Design review of an antibody Fv against a DUF1918 domain-containing protein

The target was a DUF1918 domain-containing protein from Halobacteria, possibly a single domain of it, with this sequence: MSFDEDDRVVLSDDHSEFDGQEGRITQVMDTMFGDATYTVSFEDGQETGIPESDLSAADDTETEE

The starting Fv, numbered sequentially along each chain, was: VH: QVQLVQSGAEVKKPGSSVKVSCKASGGTFGILAISWVRQAPGQGLEWMGWIIIIEGTTNYAQKFQGRVIITADESSNTAYMELNSLKSEDTAVYYCAKNYQGYRGGRLVIRYGILAIWGQGTMVTVSS VL: DIVLTQTPLSLPVSLGDQASISCRSSQSLLRKKGKNHLHWYLQKPGQSPKLLIYKTSNRFSGVPDRFSGSGSGTDFTLKISRVEAEDLGVYFCSQGLNAPQITFGAGTKLELK

Predicted complex (target, then binder):
Amino acid sequence: MSFDEDDRVVLSDDHSEFDGQEGRITQVMDTMFGDATYTVSFEDGQETGIPESDLSAADDTETEE
Amino acid sequence: QVQLVQSGAEVKKPGSSVKVSCKASGGTFGILAISWVRQAPGQGLEWMGWIIIIEGTTNYAQKFQGRVIITADESSNTAYMELNSLKSEDTAVYYCAKNYQGYRGGRLVIRYGILAIWGQGTMVTVSS
Amino acid sequence: DIVLTQTPLSLPVSLGDQASISCRSSQSLLRKKGKNHLHWYLQKPGQSPKLLIYKTSNRFSGVPDRFSGSGSGTDFTLKISRVEAEDLGVYFCSQGLNAPQITFGAGTKLELK
Repeated sequence: MSFDEDDRVVLSDDHSEFDGQEGRITQVMDTMFGDATYTVSFEDGQETGIPESDLSAADDTETEE
Repeated sequence: QVQLVQSGAEVKKPGSSVKVSCKASGGTFGILAISWVRQAPGQGLEWMGWIIIIEGTTNYAQKFQGRVIITADESSNTAYMELNSLKSEDTAVYYCAKNYQGYRGGRLVIRYGILAIWGQGTMVTVSS
Repeated sequence: DIVLTQTPLSLPVSLGDQASISCRSSQSLLRKKGKNHLHWYLQKPGQSPKLLIYKTSNRFSGVPDRFSGSGSGTDFTLKISRVEAEDLGVYFCSQGLNAPQITFGAGTKLELK
């Protein structure tokens, strides 16, 4: 499932300083091989070139017991 | 490289307002975040707030909440800081500063809170 | 607020000396991925501050290798292996752990004896 601009996402990338942070997609870039990459804006920074496999949709509700 | 050029020195009376501009010039990459930092004569640095331009969001230090307004005009690559209800203790040099950007494995990484490029400063003197 | 305490506030040196400046944070500046959000700036006399070291130990572009940063958590150090005349000025540490807020230490003035 692909993402669009303004979607809220969570980054999963052990090498990124933004790993585990929620951000907003500000740009979608097609690659020459057809897979999109994303620019995501976080609270204190931004990262480009993020593949879809490193992103998940952000939860808007936490489950409490 | 990007340079930040600020407006000229100002002399203001107590109770008035000042609006300092910060224009980005040079370079091919846009300004993503601008912080404002002031320094009273002989004193240290005090962060006032920032604007994250792509988000259109501002955040202010609690000390300045309600007196400071930070804005940007993307069409002119200019950020502004307006400080209202000026007092003599607001006499200071006001700096603008822009985010750090770097690369990690070919990815561009931008950190808003690392102040990589600073303007030349704008002296604001508040006296009667 | 996170308070940064720099020591010493004044550091008299002779050219060629090794210099060491401490910055202590009231809270840990370490994020999950082992990244410490502590940065160093130099303000030379009559100039605006300039970024020197970011994320504890990374030298910004154009910064000589005689500058090094170290530390983790709450205790950080900036070292200058051999002080030169252009190194004189005021050194500030800063932190940005909890966006959007940034705070600075009070500064350490590196000056000639």

All structures and binding outcomes described here came from computational prediction, not from measurement.

The first candidate was VH Y112D, in CDR-H3. The starting design had no reliably predicted placement on the target, so the contacts of Tyr112 were unknown. The mutation ranked worse than the start. The aspartate variant could not be placed reliably either, though an added negative charge was plausibly a poor match for so acidic a target.

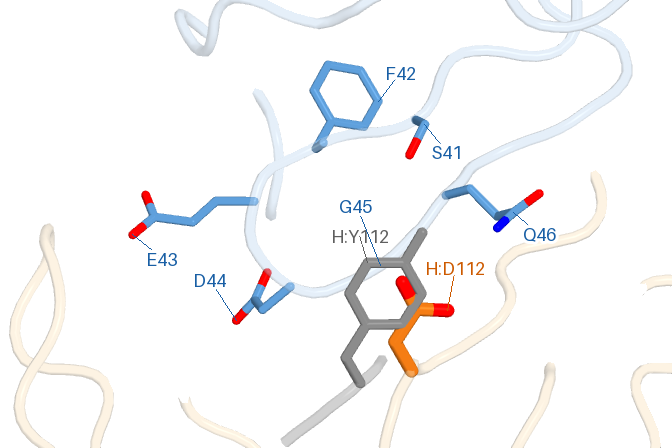
VH Y112D near target Asp44, Gly45 and Gln46, with the old side chain in gray, the new one in orange and target residues in blue. Only one of the repeated predictions is pictured each time, with dashes for its possible hydrogen bonds; the text counts only contacts that most of the models share.

VH Y112I exchanged the same tyrosine for a branched, nonpolar side chain. The predicted effect was negative. The binding mode remained uncertain, and because isoleucine is neutral, charge could not explain every loss at this position.

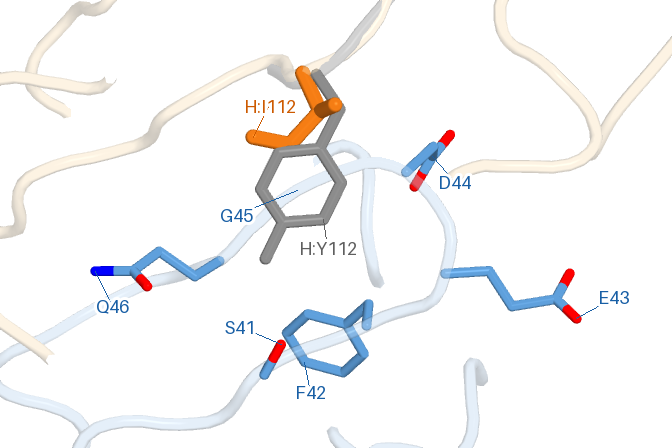
VH Y112I with target residues Ser41 through Gln46.

VH Y112N put a small, neutral amide in place of the tyrosine. It underperformed the starting design in silico. No dependable complex emerged, and the loss of the aromatic ring, shared with the earlier substitutions, was only a possible cause.

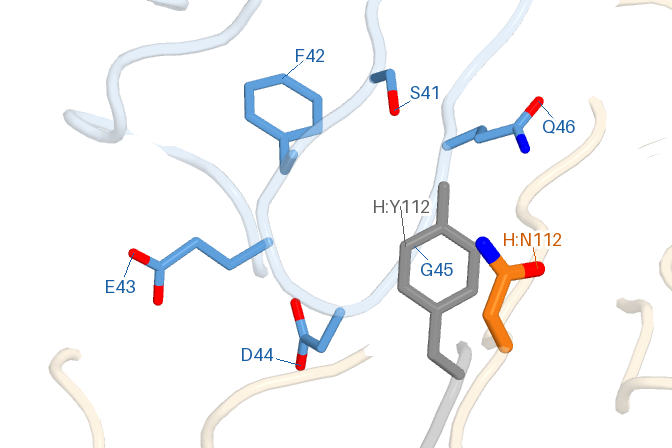
VH Y112N beside the target segment from Ser41 to Gln46.

The next candidate, VH V109G + VL K33H, changed a CDR-H3 valine and a CDR-L1 lysine, neither with known contacts in the starting design. The pair was expected to hurt binding. Glycine can loosen a loop and histidine gives up most of lysine's positive charge, but with the complex still unresolved, neither could be singled out.

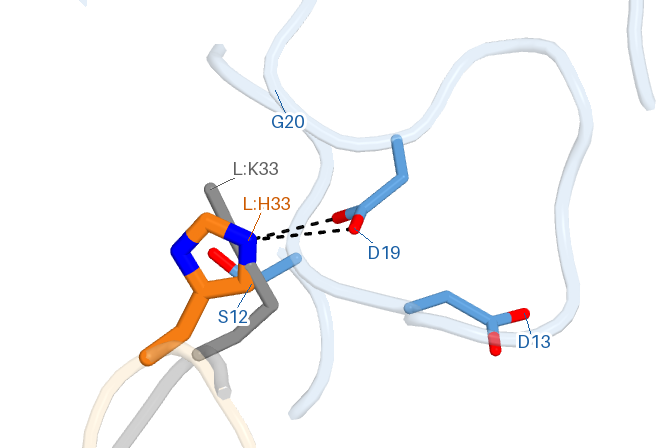
VL K33H near target Ser12, Asp13, Asp19 and Gly20, with the old binder overlaid on the new pose.

VL A99L enlarged a CDR-L3 alanine that likewise had no assigned partner on the target. This candidate ranked below the start. Its orientation was too uncertain for contacts to explain why.

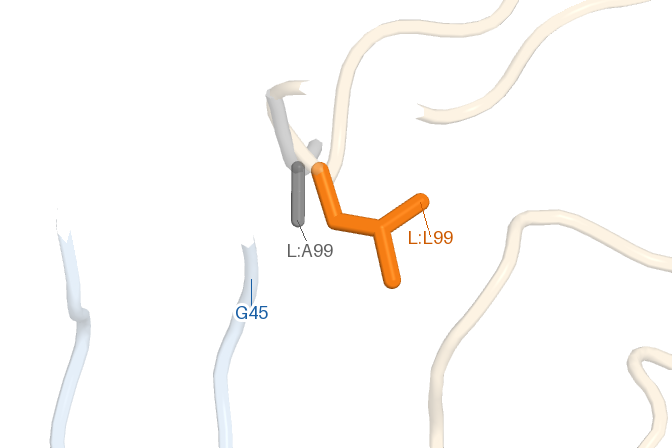
VL A99L near target Gly45, with the old binder superimposed on the new pose.

VH Y112E replaced the CDR-H3 tyrosine with an acid longer than aspartate. The predicted effect was negative, and the starting design remained the running best. Glutamate gave no trustworthy placement, and its result fitted the tentative idea that this position favored a ring.

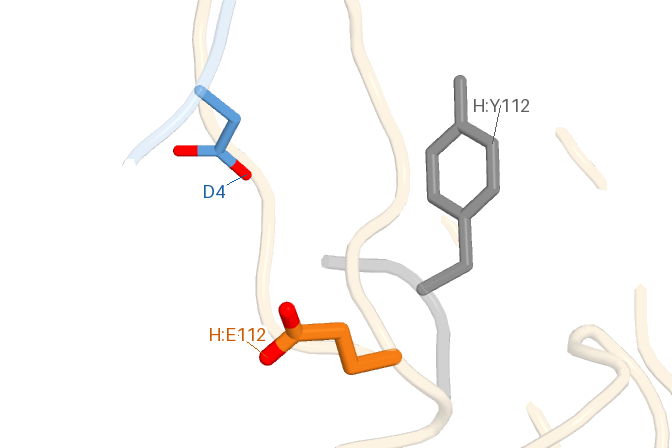
VH Y112E and target Asp4, with the old binder overlaid on the new pose.

VH F29D + Y112F made a CDR-H1 phenylalanine acidic and removed the hydroxyl from Tyr112, again with no known contacts for either original residue. The candidate outperformed the start in silico and became the running best, carrying both mutations forward. The Fv now took up a credible position, in which VH Phe112 lay against target Asp44 and Gly45 and formed a main-chain hydrogen bond with Asp44. VH Asp29 made no consistent contact. Glycine, lacking a side chain, leaves a flat surface that a ring can cover, so Phe112 was a plausible contributor. An indirect effect of Asp29 on the loops was also possible, and the two were never separated.

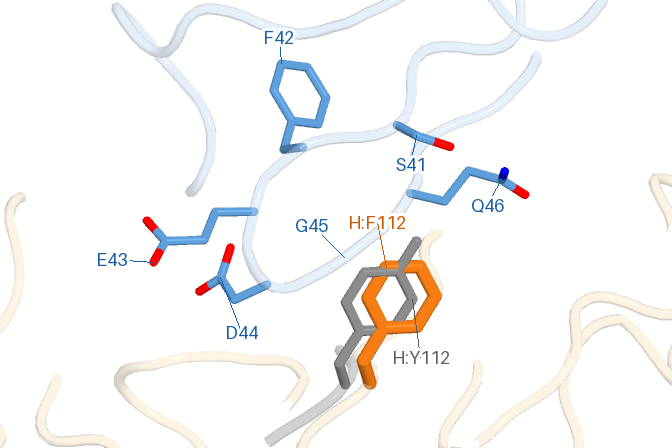
VH Y112F with target Ser41 through Gln46, including Asp44 and Gly45.

VH I52L + V109Y followed. In the running best, Ile52 of CDR-H2 only grazed target Gln46, while Val109 rested against target Phe18 and Glu47. The pair ranked worse, and the model no longer settled on a binding mode. Tyrosine may have been too large for the space valine filled, although the leucine could also have been responsible.

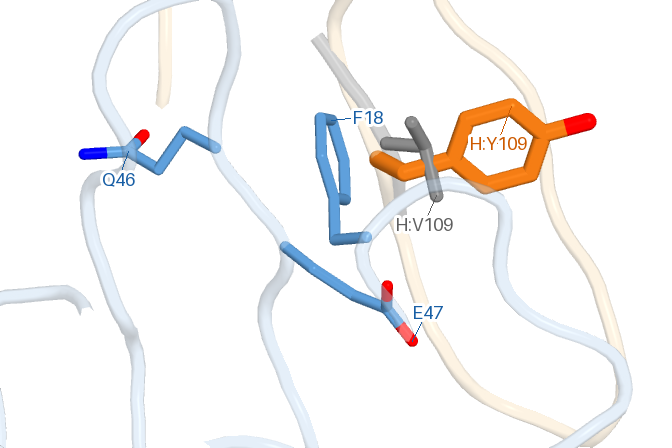
VH V109Y among target Phe18, Gln46 and Glu47.

VH R107M altered a CDR-H3 arginine that formed salt bridges with target Asp13, Glu47 and Asp54 and lay along Glu47 and Gly49. The modelled interface deteriorated sharply, leaving no reliable placement. Methionine keeps much of arginine's length but has neither its charge nor its hydrogen-bond donors. This suggested that the site depended on a positive group to pair with the clustered carboxylates.

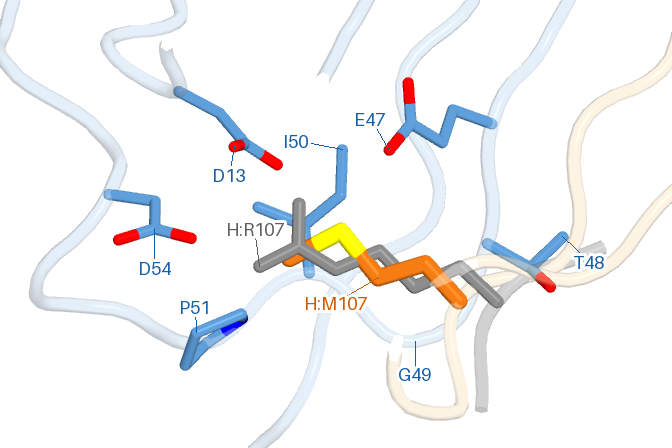
VH R107M with target Asp13, Glu47, Gly49 and Asp54.

VH R104Y + F112L changed both sides of the CDR-H3 loop. Arg104 had formed salt bridges with target Asp13 and Glu47 and leaned on His15 and Ser16, while Phe112 had covered Asp44 and Gly45 and bonded to the Asp44 backbone. The predicted effect was strongly negative, and the complex became uncertain. A charge and the ring at position 112 had gone together, so this candidate alone could not apportion the loss.

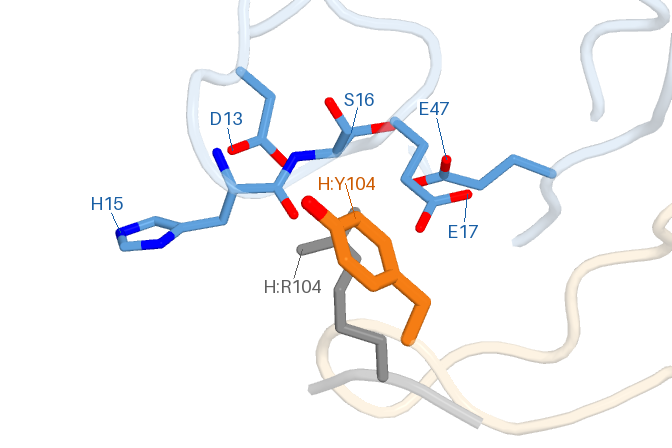
VH R104Y near target Asp13, His15, Ser16 and Glu47, with the variant overlaid on the earlier design's pose.

VH R104S changed only the arginine that reached target Asp13 and Glu47. It underperformed the running best in silico and lacked a well-defined pose. Serine is short and neutral, so the likely cost was the charge pairing, along with the contact with target His15 and Ser16.

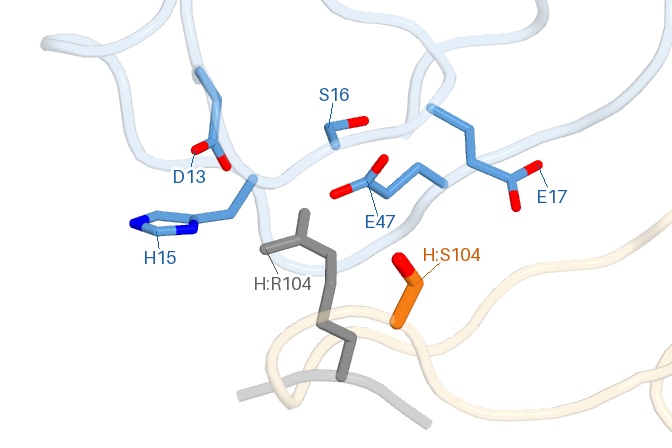
VH R104S facing target Asp13, His15, Ser16, Glu17 and Glu47.

VH I31N made a polar residue of a CDR-H1 isoleucine that had no lasting contact with the target. The modelled interface improved, and the candidate became the running best. Asn31 sat against target Gln46 and hydrogen-bonded to it. An amide can both donate and accept hydrogen bonds, which probably made it a better partner for glutamine than a hydrocarbon side chain had been.

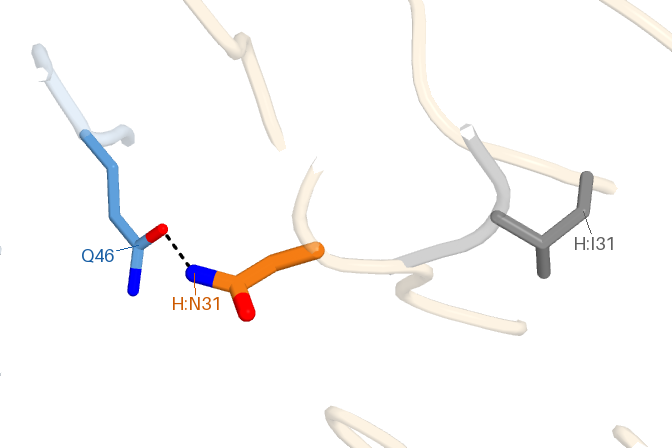
VH I31N and target Gln46, with the old binder superimposed on the new pose.

VH I110Y enlarged a CDR-H3 residue whose contact with the target was a main-chain hydrogen bond to Gln46. This candidate ranked far worse. Tyr110 kept the bond and also pressed against Gln46, so the contacts did not explain the drop. One possibility was that the bulky ring fitted the loop less well than isoleucine.

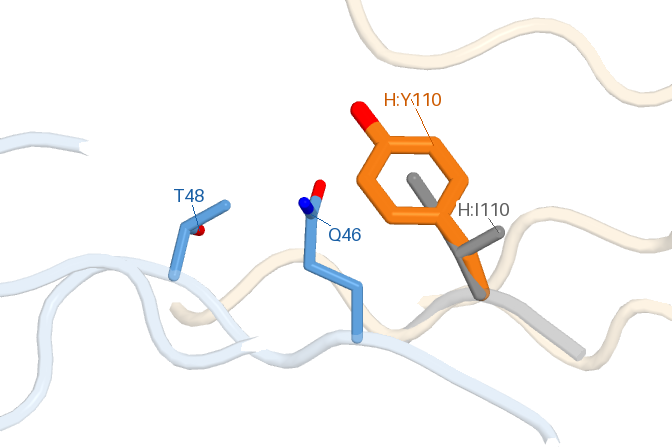
VH I110Y beside target Gln46 and Thr48.

VH F112I replaced the phenylalanine, which in the running best spread across target Asp44, Gly45 and Gln46 and bonded to the Asp44 backbone. The mutation was expected to hurt binding. Ile112 preserved the main-chain bond, but its packing shrank to Gly45. A flat ring apparently covered this stretch better than a branched side chain, in line with the earlier losses on replacing tyrosine with non-aromatic residues.

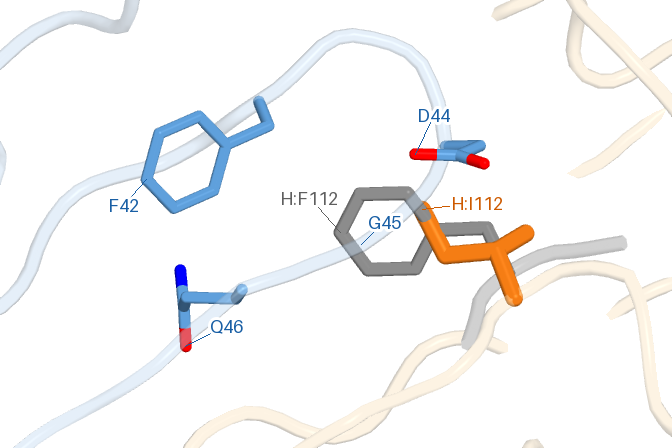
VH F112I with target Phe42, Asp44, Gly45 and Gln46.

VH I110S put a small polar residue at the position that paired with the backbone of target Gln46. The predicted effect was large and negative, and the Fv could no longer be positioned with confidence. Serine has the same main-chain groups, which pointed to a role for the side chain. With tyrosine also faring badly, a reasonable inference was that isoleucine's size and β-branching helped hold the loop extended against the target strand.

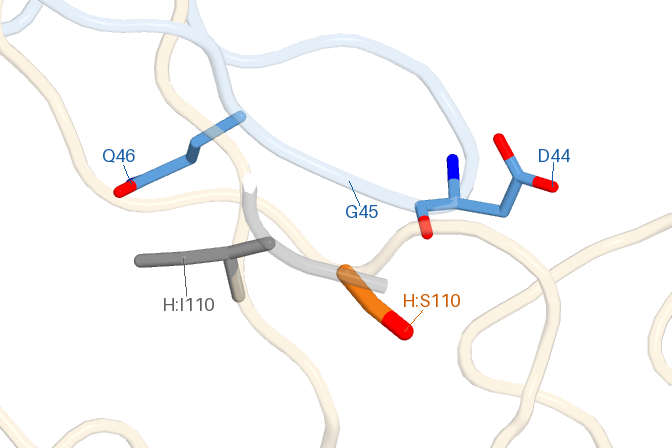
VH I110S near target Asp44, Gly45 and Gln46, with the variant overlaid on the earlier design's pose.

VH R104Y was next tested alone. Besides its salt bridges to target Asp13 and Glu47 and its contact with His15 and Ser16, Arg104 now donated a hydrogen bond to the His15 backbone. The modelled interface deteriorated severely, with no dependable pose remaining. Tyrosine here was therefore enough for a large loss without F112L. Both small and large neutral replacements had fallen short, so the acidic patch most likely called for arginine's charge and reach.

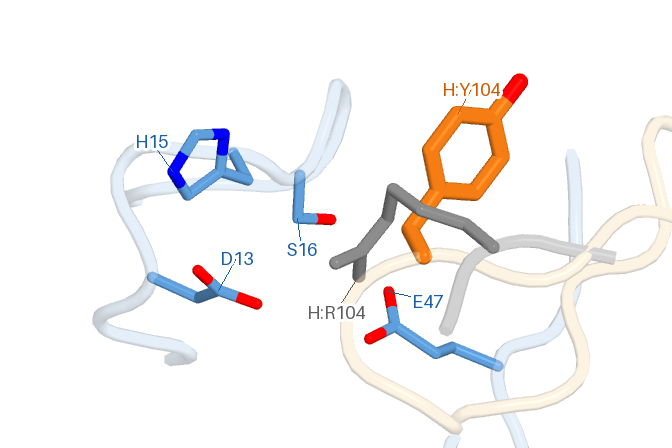
VH R104Y with target Asp13, His15, Ser16 and Glu47.

VH N31L swapped the asparagine that touched and hydrogen-bonded to target Gln46 for a nonpolar residue of similar size. It ranked worse than the running best. Leu31 held no regular contact, and VH Glu55 in CDR-H2 also lost its hydrogen bond to Gln46. Leucine thus behaved like the original isoleucine, supporting the idea that the amide helped organize a small polar network.

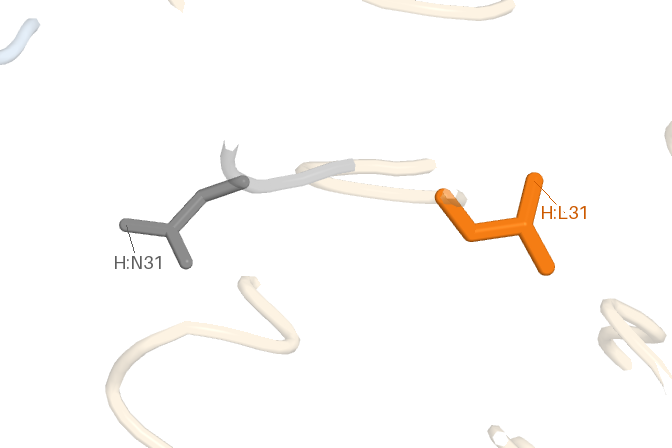
VH N31L with the old binder overlaid on the new pose and no target residue near enough to be drawn.

VH R111P changed a CDR-H3 arginine that formed salt bridges with target Glu17 and Asp44 and rested on Phe18. The predicted effect was positive, and the mutation was kept. Pro111 only brushed target Glu17, Phe18, Asp44 and Gly45. Elsewhere, VH Asn31 gained a hydrogen bond to target Gln27, while VL Lys33 lost its salt bridge to target Asp19. These contacts did not readily account for the gain. Proline may have stiffened the loop between Ile110 and Phe112, both of which paired with the target backbone. The arginine may also have been dispensable because, in the resulting model, VL Lys55 and Lys35 formed salt bridges with Glu17 and Asp44, respectively.

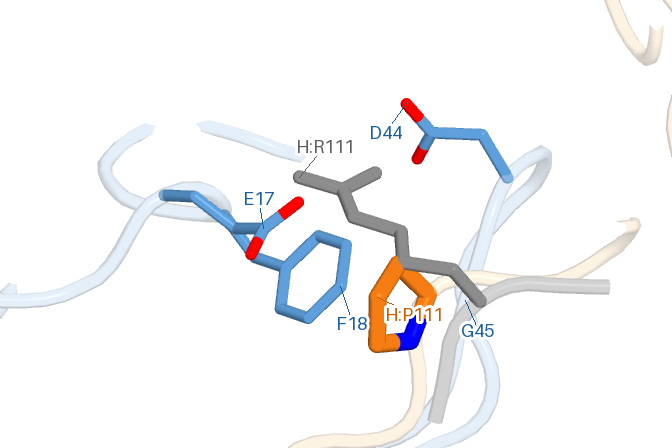
VH R111P with target Glu17, Phe18, Asp44 and Gly45.

That candidate, VH F29D + I31N + R111P + Y112F with VL unchanged, was the best overall. It ranked far better than the start, and its interface was predicted with moderate confidence.

Its sequence was: VH: QVQLVQSGAEVKKPGSSVKVSCKASGGTDGNLAISWVRQAPGQGLEWMGWIIIIEGTTNYAQKFQGRVIITADESSNTAYMELNSLKSEDTAVYYCAKNYQGYRGGRLVIPFGILAIWGQGTMVTVSS VL: DIVLTQTPLSLPVSLGDQASISCRSSQSLLRKKGKNHLHWYLQKPGQSPKLLIYKTSNRFSGVPDRFSGSGSGTDFTLKISRVEAEDLGVYFCSQGLNAPQITFGAGTKLELK

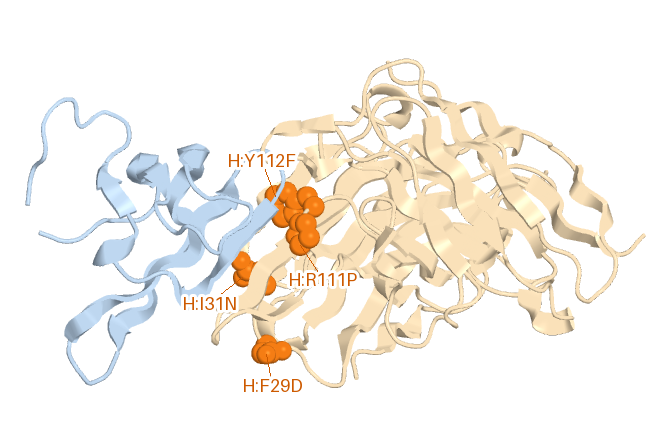
The whole final complex, with the target in pale blue, the binder in pale orange and side chains that differ from the start as orange spheres.

Taken together, the predictions favored an extended CDR-H3 running along the target strand and its adjoining loop, with the main chains of VH Leu108, Ile110 and Phe112 bonded to target Thr48, Gln46 and Asp44, respectively. Side chains still mattered along this backbone pairing. Position 110 did best with isoleucine, position 112 with an aromatic ring over target Gly45, and position 111 with proline in place of arginine. VH Val109 lay against target Glu47, though its replacements were tested only alongside other mutations.

Around that strand, the models favored positive charge at particular sites. VH Arg104 and Arg107 shared target Asp13 and Glu47, and Arg107 also reached Asp54. On the light chain, VL Lys33, Lys35 and Lys55 gathered around target Glu17, and Lys35 and His37 met Asp44, although none of these was tested alone. Target Thr26, Gln27 and Gln46 were served by the hydrogen-bonding side chains of VH Asn31 and Glu55.

The predictions argued against neutral residues at VH 104 and 107, tyrosine or serine at VH 110, non-aromatic residues at VH 112 and aliphatic residues at VH 31. They also cautioned against judging a mutation by its contacts alone, since the preferred binder kept its arginines at the Asp13 and Glu47 patch but gave up one with salt bridges of its own for a proline beside the backbone pairing.